Target, a plasmid pRiA4b ORF-3 family protein from the DPANN group: MAKILQLKITLKDIEPKIWRRFLVSDFWTFDKLHRIIQKVMGWENYHLFEFKFGDTRIIHPDEGYLEENELDSKKIQIGQYVNKEKQKFEYVYDFGDSWEHEIVVEKITEDKIEDADKYPKCIEGERACPPEDCGGTGGYERFLEVLKTGKDPLGENPEELKEWLGDWNPETFDLKEVSKKIRK

Starting nanobody: QVQLVESGGGLVQAGGSLRLSCAASGFTVSTYSMYWYRQAPGKEREWVAAINGYKGRTRYADSVKGRFTISRDNAKNTVYLQMNSLKPEDTAVYYCNVHVFLGSSGPEEYWGQGTQVTVSA

Here is the predicted structure of the unmutated complex.
Amino acid sequence: MAKILQLKITLKDIEPKIWRRFLVSDFWTFDKLHRIIQKVMGWENYHLFEFKFGDTRIIHPDEGYLEENELDSKKIQIGQYVNKEKQKFEYVYDFGDSWEHEIVVEKITEDKIEDADKYPKCIEGERACPPEDCGGTGGYERFLEVLKTGKDPLGENPEELKEWLGDWNPETFDLKEVSKKIRK
Amino acid sequence: QVQLVESGGGLVQAGGSLRLSCAASGFTVSTYSMYWYRQAPGKEREWVAAINGYKGRTRYADSVKGRFTISRDNAKNTVYLQMNSLKPEDTAVYYCNVHVFLGSSGPEEYWGQGTQVTVSA
């Protein structure tokens, strides 16, 4: 039997909220959780990340280079730190753009290990993830301004930004497409 | 063409200070997040500090918090790392890094050549 965590991840400092609800096994590592979050959010895993539990940070370290309060995400199972409904913890992706998230444990259930093909699974979400490397919340606001007005408040070439964004729409969440990505 | 050139490294006694510079060309430093990394001999590259694009919010690795300050001068298109209270474990090559969007293929990652910092006991 494995414990299945229903997690809600919410991106801070953006309104209306951008969030995802998804299912993971507590036997998996925080490195795997990070990779799942990248897929449900739609990021490319170009940057560093951390999970925070009080003063403890769970990170991807250099080999042999961990501070006293740091743990290796590849060696720590989720269930070692995440084991109670309503528990909250933080996830930061990209220490420059500083995408800060709150993760809430909504539900803990049990399932048979032989049913592993069910997981990971995204079950709900809202709005599109900010584009990778857009410059954090300020850059996100800049991108929205370019989409709305065609003008870049920083004076760069808005046509290159529009070309990169393509059909990206800040209000769109496509569960079917996310569900395909999360299983790969 | 995007280019990052670090300078300001050198040999310093423990407890001393250095200021590193990362001169950028081919993009505007206030548009993108800028990062400092370091790599000690035989170790993997480690993140040190970052300054956010646009509003300039800063973040630091715990090992340097309170001792190092990242800043930028938009008029000079340059990012700085002020390093105070240096310790021998700060000995490394320090690299400036950015992800820049200049075309239709999405962001591209760029690194400088690095500048050596050596802190003697």
């Amino acid at each position: 039997m494995a414990k299945i965590l229903q997690l809600k991840i919410t991106l801070k400092d953006i309104e209306p909220k951008i969030w995802r609800r998804f299912l993971v096994s507590d036997f998996w590592t925080f490195d795997k959780l990070h990779r799942i979050i990248q897929k449900v959010m739609g990021w490319e895993n170009y940057h560093l990340f951390e999970f925070k539990f009080g003063d403890t940070r769970i990170i991807h370290p250099d080999e042999g280079y961990l501070e006293e309060n740091e743990l290796d995400s590849k060696k720590i199972q989720i269930g070692q730190y995440v084991n109670k409904e309503k528990q909250k913890f933080e996830y930061v992706y990209d220490f420059g753009d500083s995408w800060e998230h709150e993760i809430v444990v909504e539900k803990i259930t049990e399932d048979k290990i032989e049913d592993a093909d069910k997981y990971p699974k995204c079950i709900e979400g809202e709005r599109a993830c900010p584009p990778e490397d857009c410059g954090g919340t300020g850059g996100y606001e800049r991108f929205l301004e370019v989409l709305k007005t065609g003008k870049d408040p920083l004076g760069e070439n808005p046509e290159e930004l529009k070309e990169w964004l393509g059909d990206w729409n800040p209000e769109t969440f496509d569960l079917k497409e996310v569900s395909k990505k999360i299983r790969k | 063409q995007v280019q990052l050139v670090e300078s300001g490294g050198g040999l310093v006694q423990a407890g001393g200070s250095l200021r590193l510079s990362c001169a950028a060309s081919g993009f505007t430093v206030s548009t993108y997040s800028m990062y400092w990394y370091r790599q000690a001999p035989g170790k993997e590259r480690e993140w040190v500090a970052a300054i956010n694009g646009y509003k300039g919010r800063t973040r630091y690795a715990d090992s340097v918090k309170g001792r190092f300050t990242i800043s930028r001068d938009n008029a000079k298109n340059t990012v700085y790392l002020q390093m105070n209270s240096l310790k021998p474990e700060d000995t490394a090559v320090y690299y400036c890094n950015v992800h820049v969007f200049l075309g239709s293929s999405g962001p591209e990652e760029y690194w400088g050549q690095g500048t050596q910092v050596t802190v003697s006991a």

The site combines loops around the target's Tyr46, Asp94 and Asp133 with strand residues Glu50 and Glu100 and helix residues such as Glu141 and Trp164. It is rich in acids, with aromatic side chains and glycines among them.

All structures and changes in binding here are computed, not measured. Numbering is sequential along each chain, with no antibody scheme. Swaps are always in the binder, and the first running best is the starting nanobody.

## Variant 1

Problem: In CDR1, Thr31 hydrogen-bonds to target Glu156, while Tyr35 packs on target His47 and Gly96 and hydrogen-bonds to Asp94. Would T31S with Y35R help or hurt?

Solution: Neither, really, in the prediction. Ser31 keeps the hydrogen bond, and Arg35 forms salt bridges with target Asp94 and Asp133. These may merely offset the lost ring packing on His47.

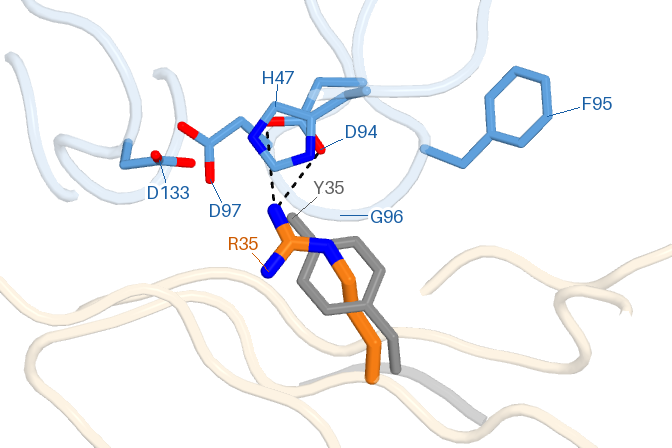
Y35R near target Asp94 and Asp133, with the old side chain gray, the new one orange and target residues blue. Only one of the repeated predictions is pictured each time, with dashes for its possible hydrogen bonds; the text follows the consensus of the predictions, so the two can differ.

## Variant 2

Problem: T31I replaces the partner of target Glu156. R59M replaces a CDR2 arginine that pairs with target Glu50 and Glu100 and packs on Phe95. How does this variant compare with the running best?

Solution: It is predicted to bind far more weakly. Ile31 packs on target Arg142, Leu154 and Glu156, and Met59 still touches Phe95, but the hydrogen bond and salt bridges vanish. Nonpolar contact is probably a poor substitute beside these acids.

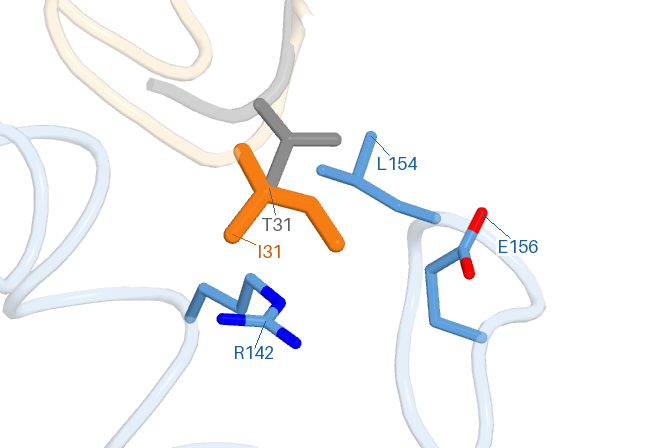
T31I beside target Arg142, Leu154 and Glu156.

## Variant 3

Problem: Ala50 in CDR2 grazes target Phe95 and Gly96, and Phe101 in CDR3 rests on target Leu161 and Trp164. With A50K and F101L, should we expect improvement?

Solution: No, expect a steep decline. The variant cannot be placed reliably on the target. Lysine may be too long for alanine's space, though Leu101 could also contribute.

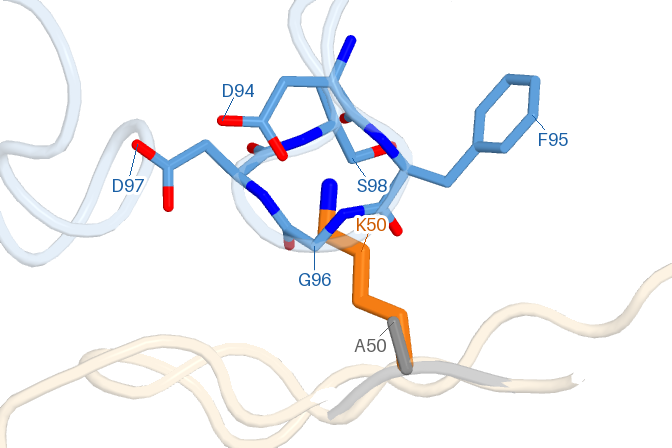
A50K overlaid on the earlier pose, near target Phe95 and Gly96.

## Variant 4

Problem: Tyr32 in CDR1 only brushes target Asp133, and Ala50 lies lightly against target Phe95 and Gly96. Does Y32P with A50F reduce affinity?

Solution: Yes, predicted affinity falls sharply, and no convincing pose emerges. Crowding at position 50 would fit both replacements tried there, but proline could also distort CDR1.

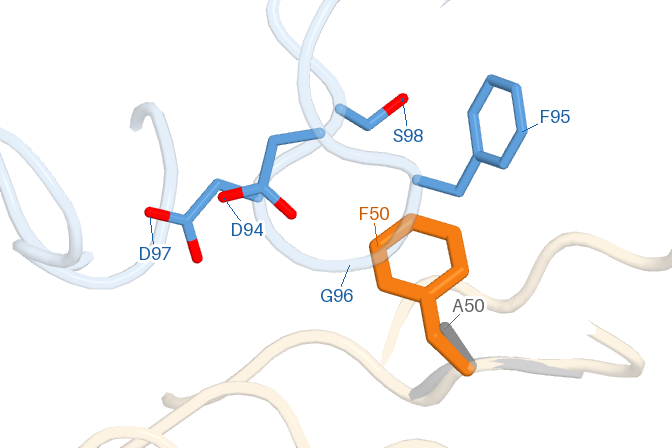
A50F overlaid on the earlier pose, beside target residues Asp94 to Ser98.

## Variant 5

Problem: Ser33 in CDR1 hydrogen-bonds to the target backbone at Gly96 and Asp97, and Tyr35 to target Asp94. Is S33Q with Y35D harmful or helpful?

Solution: Very harmful, in the prediction, which leaves the pose uncertain. Glutamine may not fit so close to the backbone, and aspartate would probably repel Asp94.

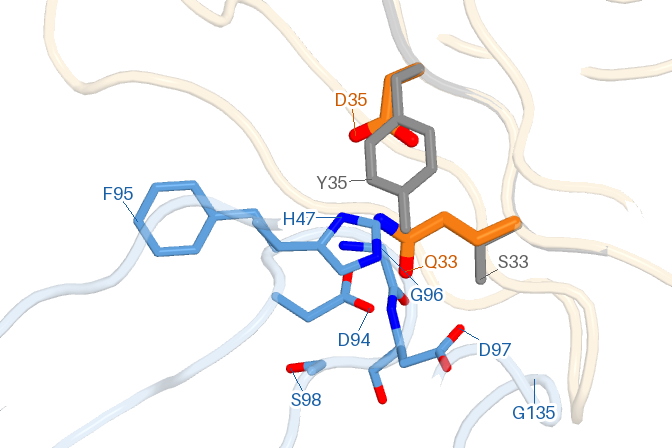
S33Q and Y35D overlaid on the earlier pose, near target Asp94, Gly96 and Asp97.

## Variant 6

Problem: The binder's Arg57, in CDR2, forms a salt bridge with target Glu100. Is it correct to say that R57K outperforms the running best?

Solution: Correct; it is predicted to bind better and becomes the running best. Lys57 makes the same salt bridge, so the contacts do not explain the gain.

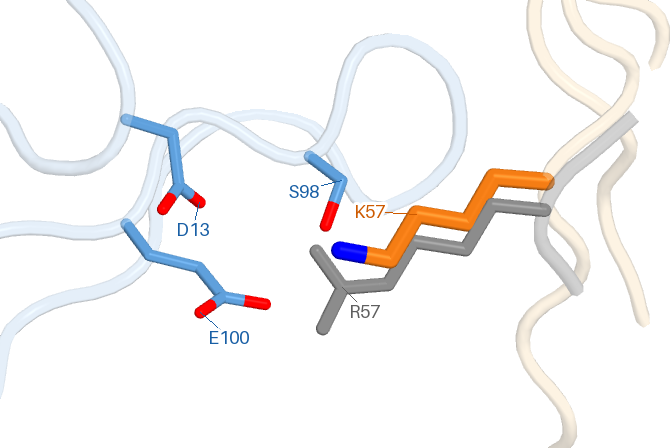
R57K near target Asp13, Ser98 and Glu100.

## Variant 7

Problem: Arg59 pairs with target Glu50 and Glu100. His99 in CDR3 packs on target Tyr46, His47 and Asp133, also hydrogen-bonding to the last. Would R59L with H99R help or hurt?

Solution: Hurt, and badly, by the prediction. Arg99 gains a salt bridge with Asp133, but Leu59 only packs on target Gly96 and Ser98, and binder Trp47 loses target Leu48. Leaving the glutamates without Arg59 is a plausible cost.

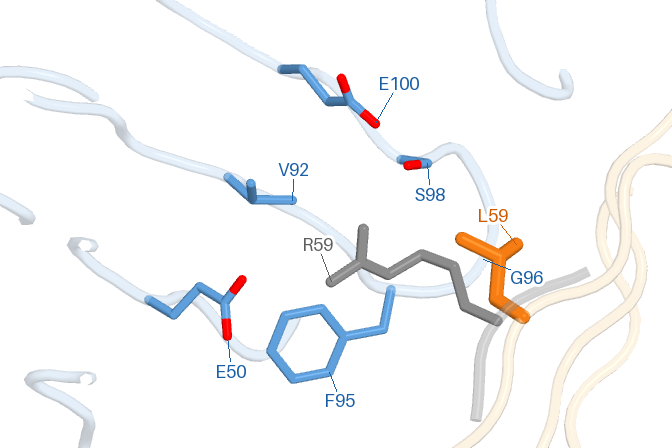
R59L near target Glu50, Gly96, Ser98 and Glu100.

## Variant 8

Problem: R59Y and H99S replace the same residues, the partners of the target's glutamate pair and of its Tyr46, His47 and Asp133. How does this variant compare?

Solution: Its predicted binding is far weaker, with no dependable pose. Tyrosine lacks the charge to pair with the glutamates, and serine is probably too small to replace histidine's packing.

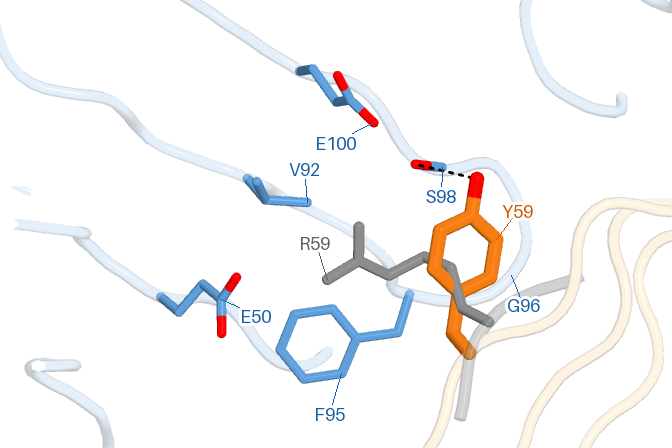
R59Y overlaid on the earlier pose, near target Glu50, Phe95 and Glu100.

## Variant 9

Problem: Ser33 nestles against target Gly96 and Asp97, and Tyr35 hydrogen-bonds to target Asp94. If we introduce S33R and Y35F, should the binder improve?

Solution: No, expect a large decline, with the complex left unresolved. Phenylalanine lacks the hydroxyl for Asp94, and arginine, like glutamine earlier, may be too bulky at position 33.

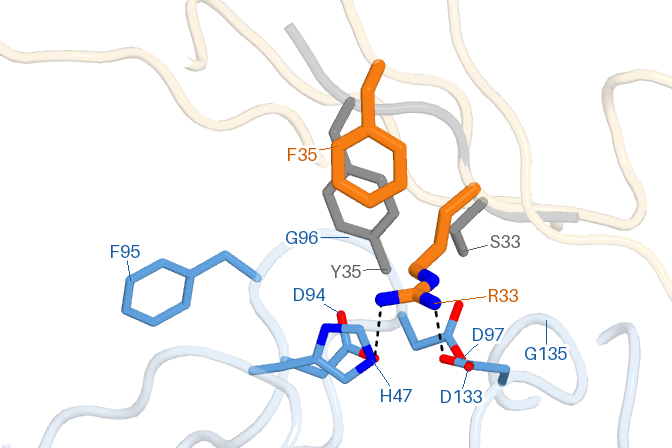
S33R and Y35F near target Asp94, Gly96 and Asp97.

## Variant 10

Problem: In the running best, CDR2's Asn52 barely reaches target Gly96, Asp97 and Gly135, and Lys55 just grazes target Glu141. Does N52Q with K55D reduce affinity?

Solution: No, it raises predicted affinity, and both swaps carry forward. Gln52 packs on Gly96 and Asp97 and hydrogen-bonds to the Asp97 backbone. Asp55 hardly touches target Thr137, and Lys57 loses its salt bridge. Glutamine's extra reach is the likelier benefit, although neither swap is tried alone.

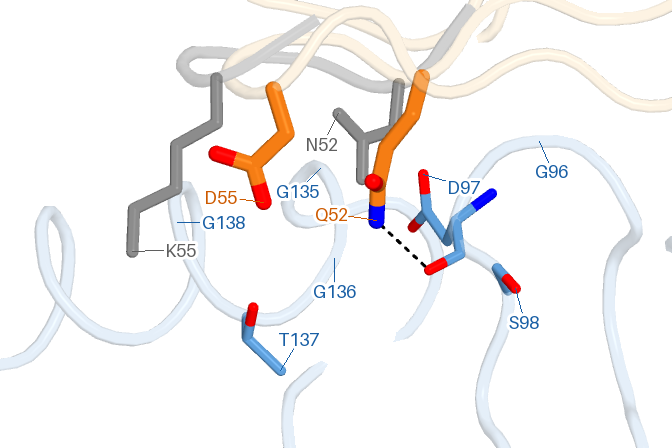
N52Q and K55D near target Gly96, Asp97 and Thr137.

## Variant 11

Problem: His99 and Pro107 in CDR3 both pack on target Asp133, with His99 also hydrogen-bonding to it and touching Tyr46 and His47. Is H99K with P107R harmful or helpful?

Solution: It is predicted to be very harmful. Arg107 forms a salt bridge with Asp133 and touches Tyr46, but Lys99 loses Tyr46 and the hydrogen bond. Histidine's ring and proline's stiffness may be worth more than added charge.

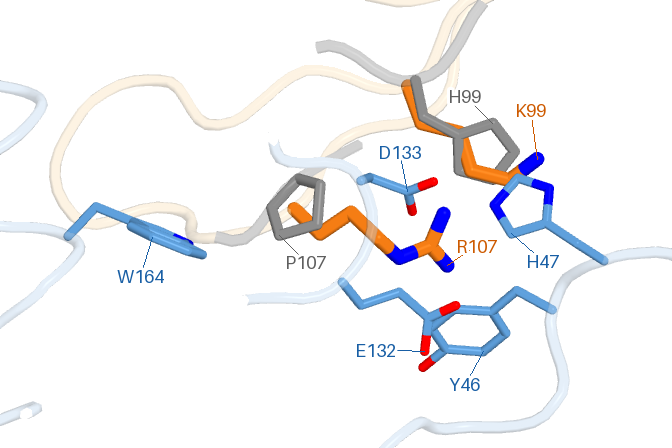
H99K and P107R beside target Tyr46, His47 and Asp133.

## Variant 12

Problem: Tyr32 makes only glancing contact with target Asp133. Is it correct to say that Y32M outperforms the running best?

Solution: Incorrect; predicted performance is on par. Met32 reaches target Trp164, while binder Phe101 trades target Asp133 and Phe143 for Glu163. Gains and losses seem to cancel.

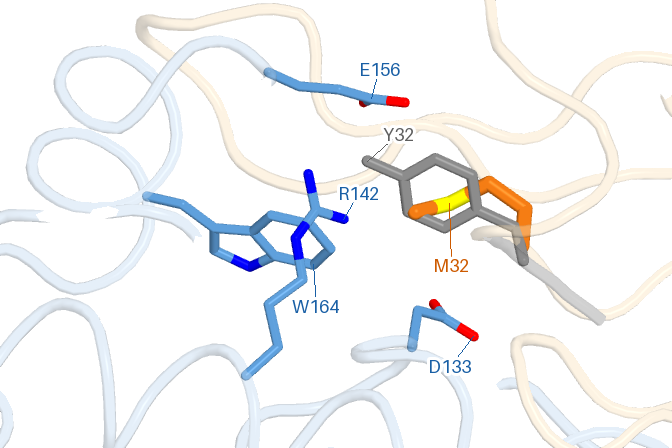
Y32M near target Asp133 and Trp164.

## Variant 13

Problem: Gln52 hydrogen-bonds to the backbone of target Asp97, and Gly103 in CDR3 skims target Glu160 and Trp164. Would Q52L with G103R help or hurt?

Solution: Hurt, severely, in a prediction that finds no trustworthy pose. Leucine's side chain cannot make that hydrogen bond, and replacing glycine may strain CDR3.

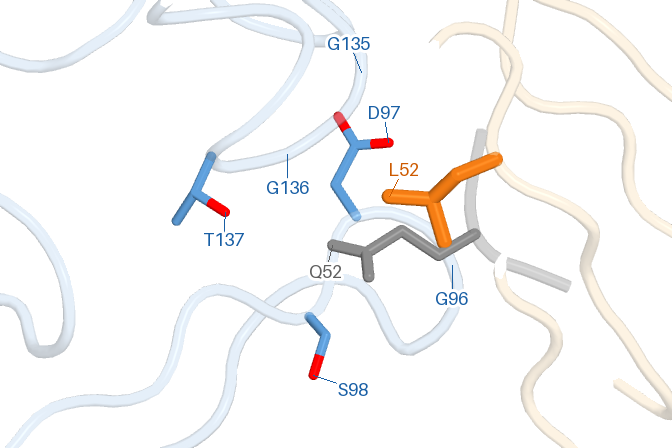
Q52L near target Gly96, Asp97 and Gly135.

## Variant 14

Problem: Gly106 in CDR3 scarcely touches target Trp164. How does G106N compare with the running best?

Solution: It is predicted to bind about as well. Asn106 only brushes target Glu44 and Tyr46, suggesting a peripheral position.

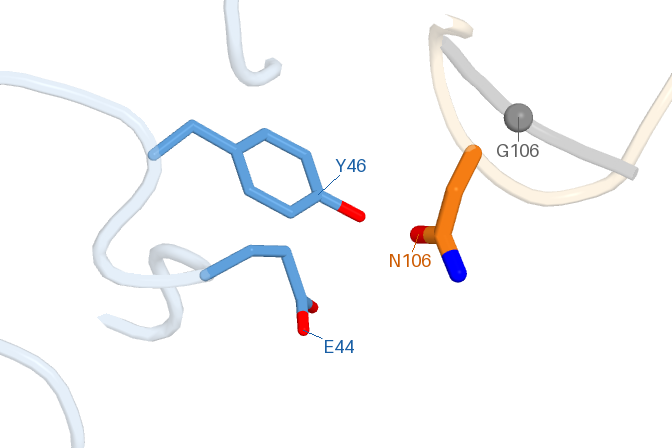
G106N near target Glu44 and Tyr46, with the old binder overlaid on the new pose.

## Variant 15

Problem: Phe101 now packs on target Asp133, Phe143 and Trp164. Should we expect F101R to improve the binder?

Solution: No, expect no meaningful change. Arg101 keeps only Trp164, while binder Gln52 gains a hydrogen bond to the target's Gly96 backbone. Arginine's flat end may stand in for the ring against tryptophan.

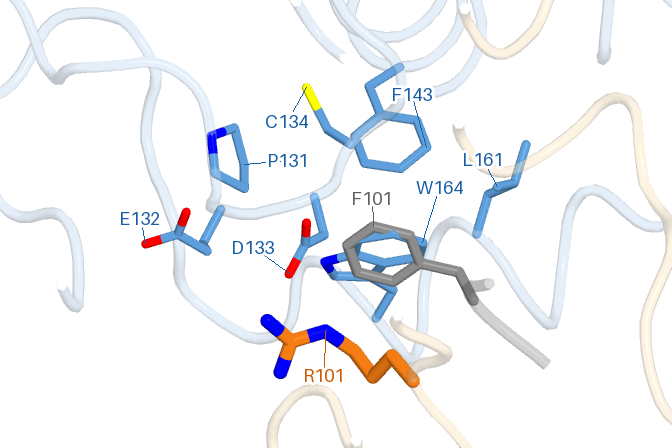
F101R near target Asp133, Phe143 and Trp164.

## Variant 16

Problem: Asp55 barely meets target Thr137, while His99 packs on target Tyr46, His47 and Asp133 and hydrogen-bonds to Asp133. Does D55Y with H99W reduce affinity?

Solution: No, predicted affinity rises, making this the running best. Tyr55 packs on target Thr137, Gly138 and Glu141 and hydrogen-bonds to Glu141. Trp99 keeps histidine's packing partners without the hydrogen bond. Large rings probably cover these surfaces better, though the credit cannot be divided.

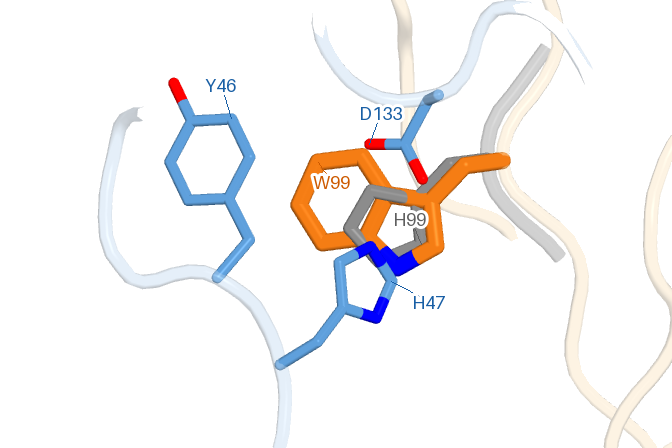
H99W beside target Tyr46, His47 and Asp133.

## Variant 17

Problem: Ser104 in CDR3 rests against target Glu163. Is S104N harmful or helpful?

Solution: Neither; it is predicted to be roughly neutral and is not kept. Asn104 adds a hydrogen bond to Glu163, perhaps one that water supplies equally well.

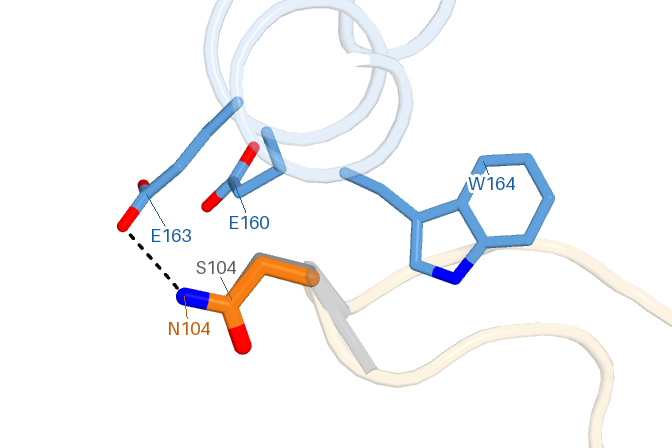
S104N near target Glu160, Glu163 and Trp164.

## What this target wants

The best design overall is variant 16, which differs from the start by N52Q, K55Y, R57K and H99W. It has a confidently modelled interface and is predicted to bind far better than the starting nanobody.

Final sequence: QVQLVESGGGLVQAGGSLRLSCAASGFTVSTYSMYWYRQAPGKEREWVAAIQGYYGKTRYADSVKGRFTISRDNAKNTVYLQMNSLKPEDTAVYYCNVWVFLGSSGPEEYWGQGTQVTVSA

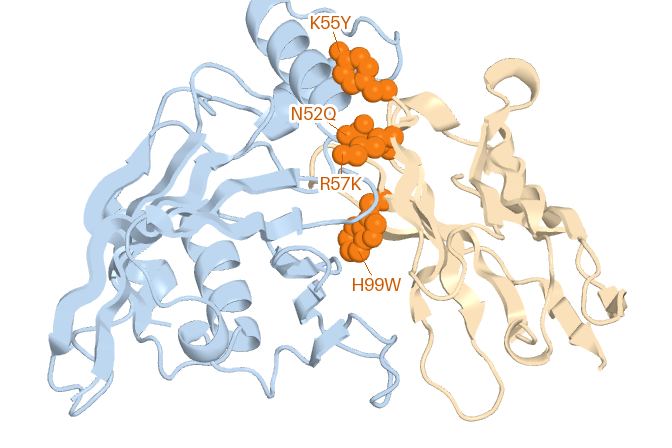
The whole final complex, with the target pale blue, the binder pale orange and side chains that differ from the start as orange spheres.

The predictions favor a close, polar fit to the target loop from Asp94 to Asp97: a small Ser33 and a longer Gln52 bonding to its backbone, a hydrogen-bond donor at 35, and little bulk at 50. They favor Lys57 and Arg59 facing target Glu100, with Arg59 also reaching Glu50, and a hydroxyl at 31 for target Glu156. Aromatic rings suit position 55, against target Thr137 to Glu141, and position 99, against target Tyr46, His47 and Asp133. Binder positions 32, 101, 104 and 106 each tolerate a swap without predicted gain.

The predictions discourage removing the charge at 59, enlarging 33 or 50, making 31 or 52 nonpolar, and losing the ring at 99, though these lessons all come from paired swaps. Despite the many acids at this site, adding positive charge never improves predicted binding in these variants.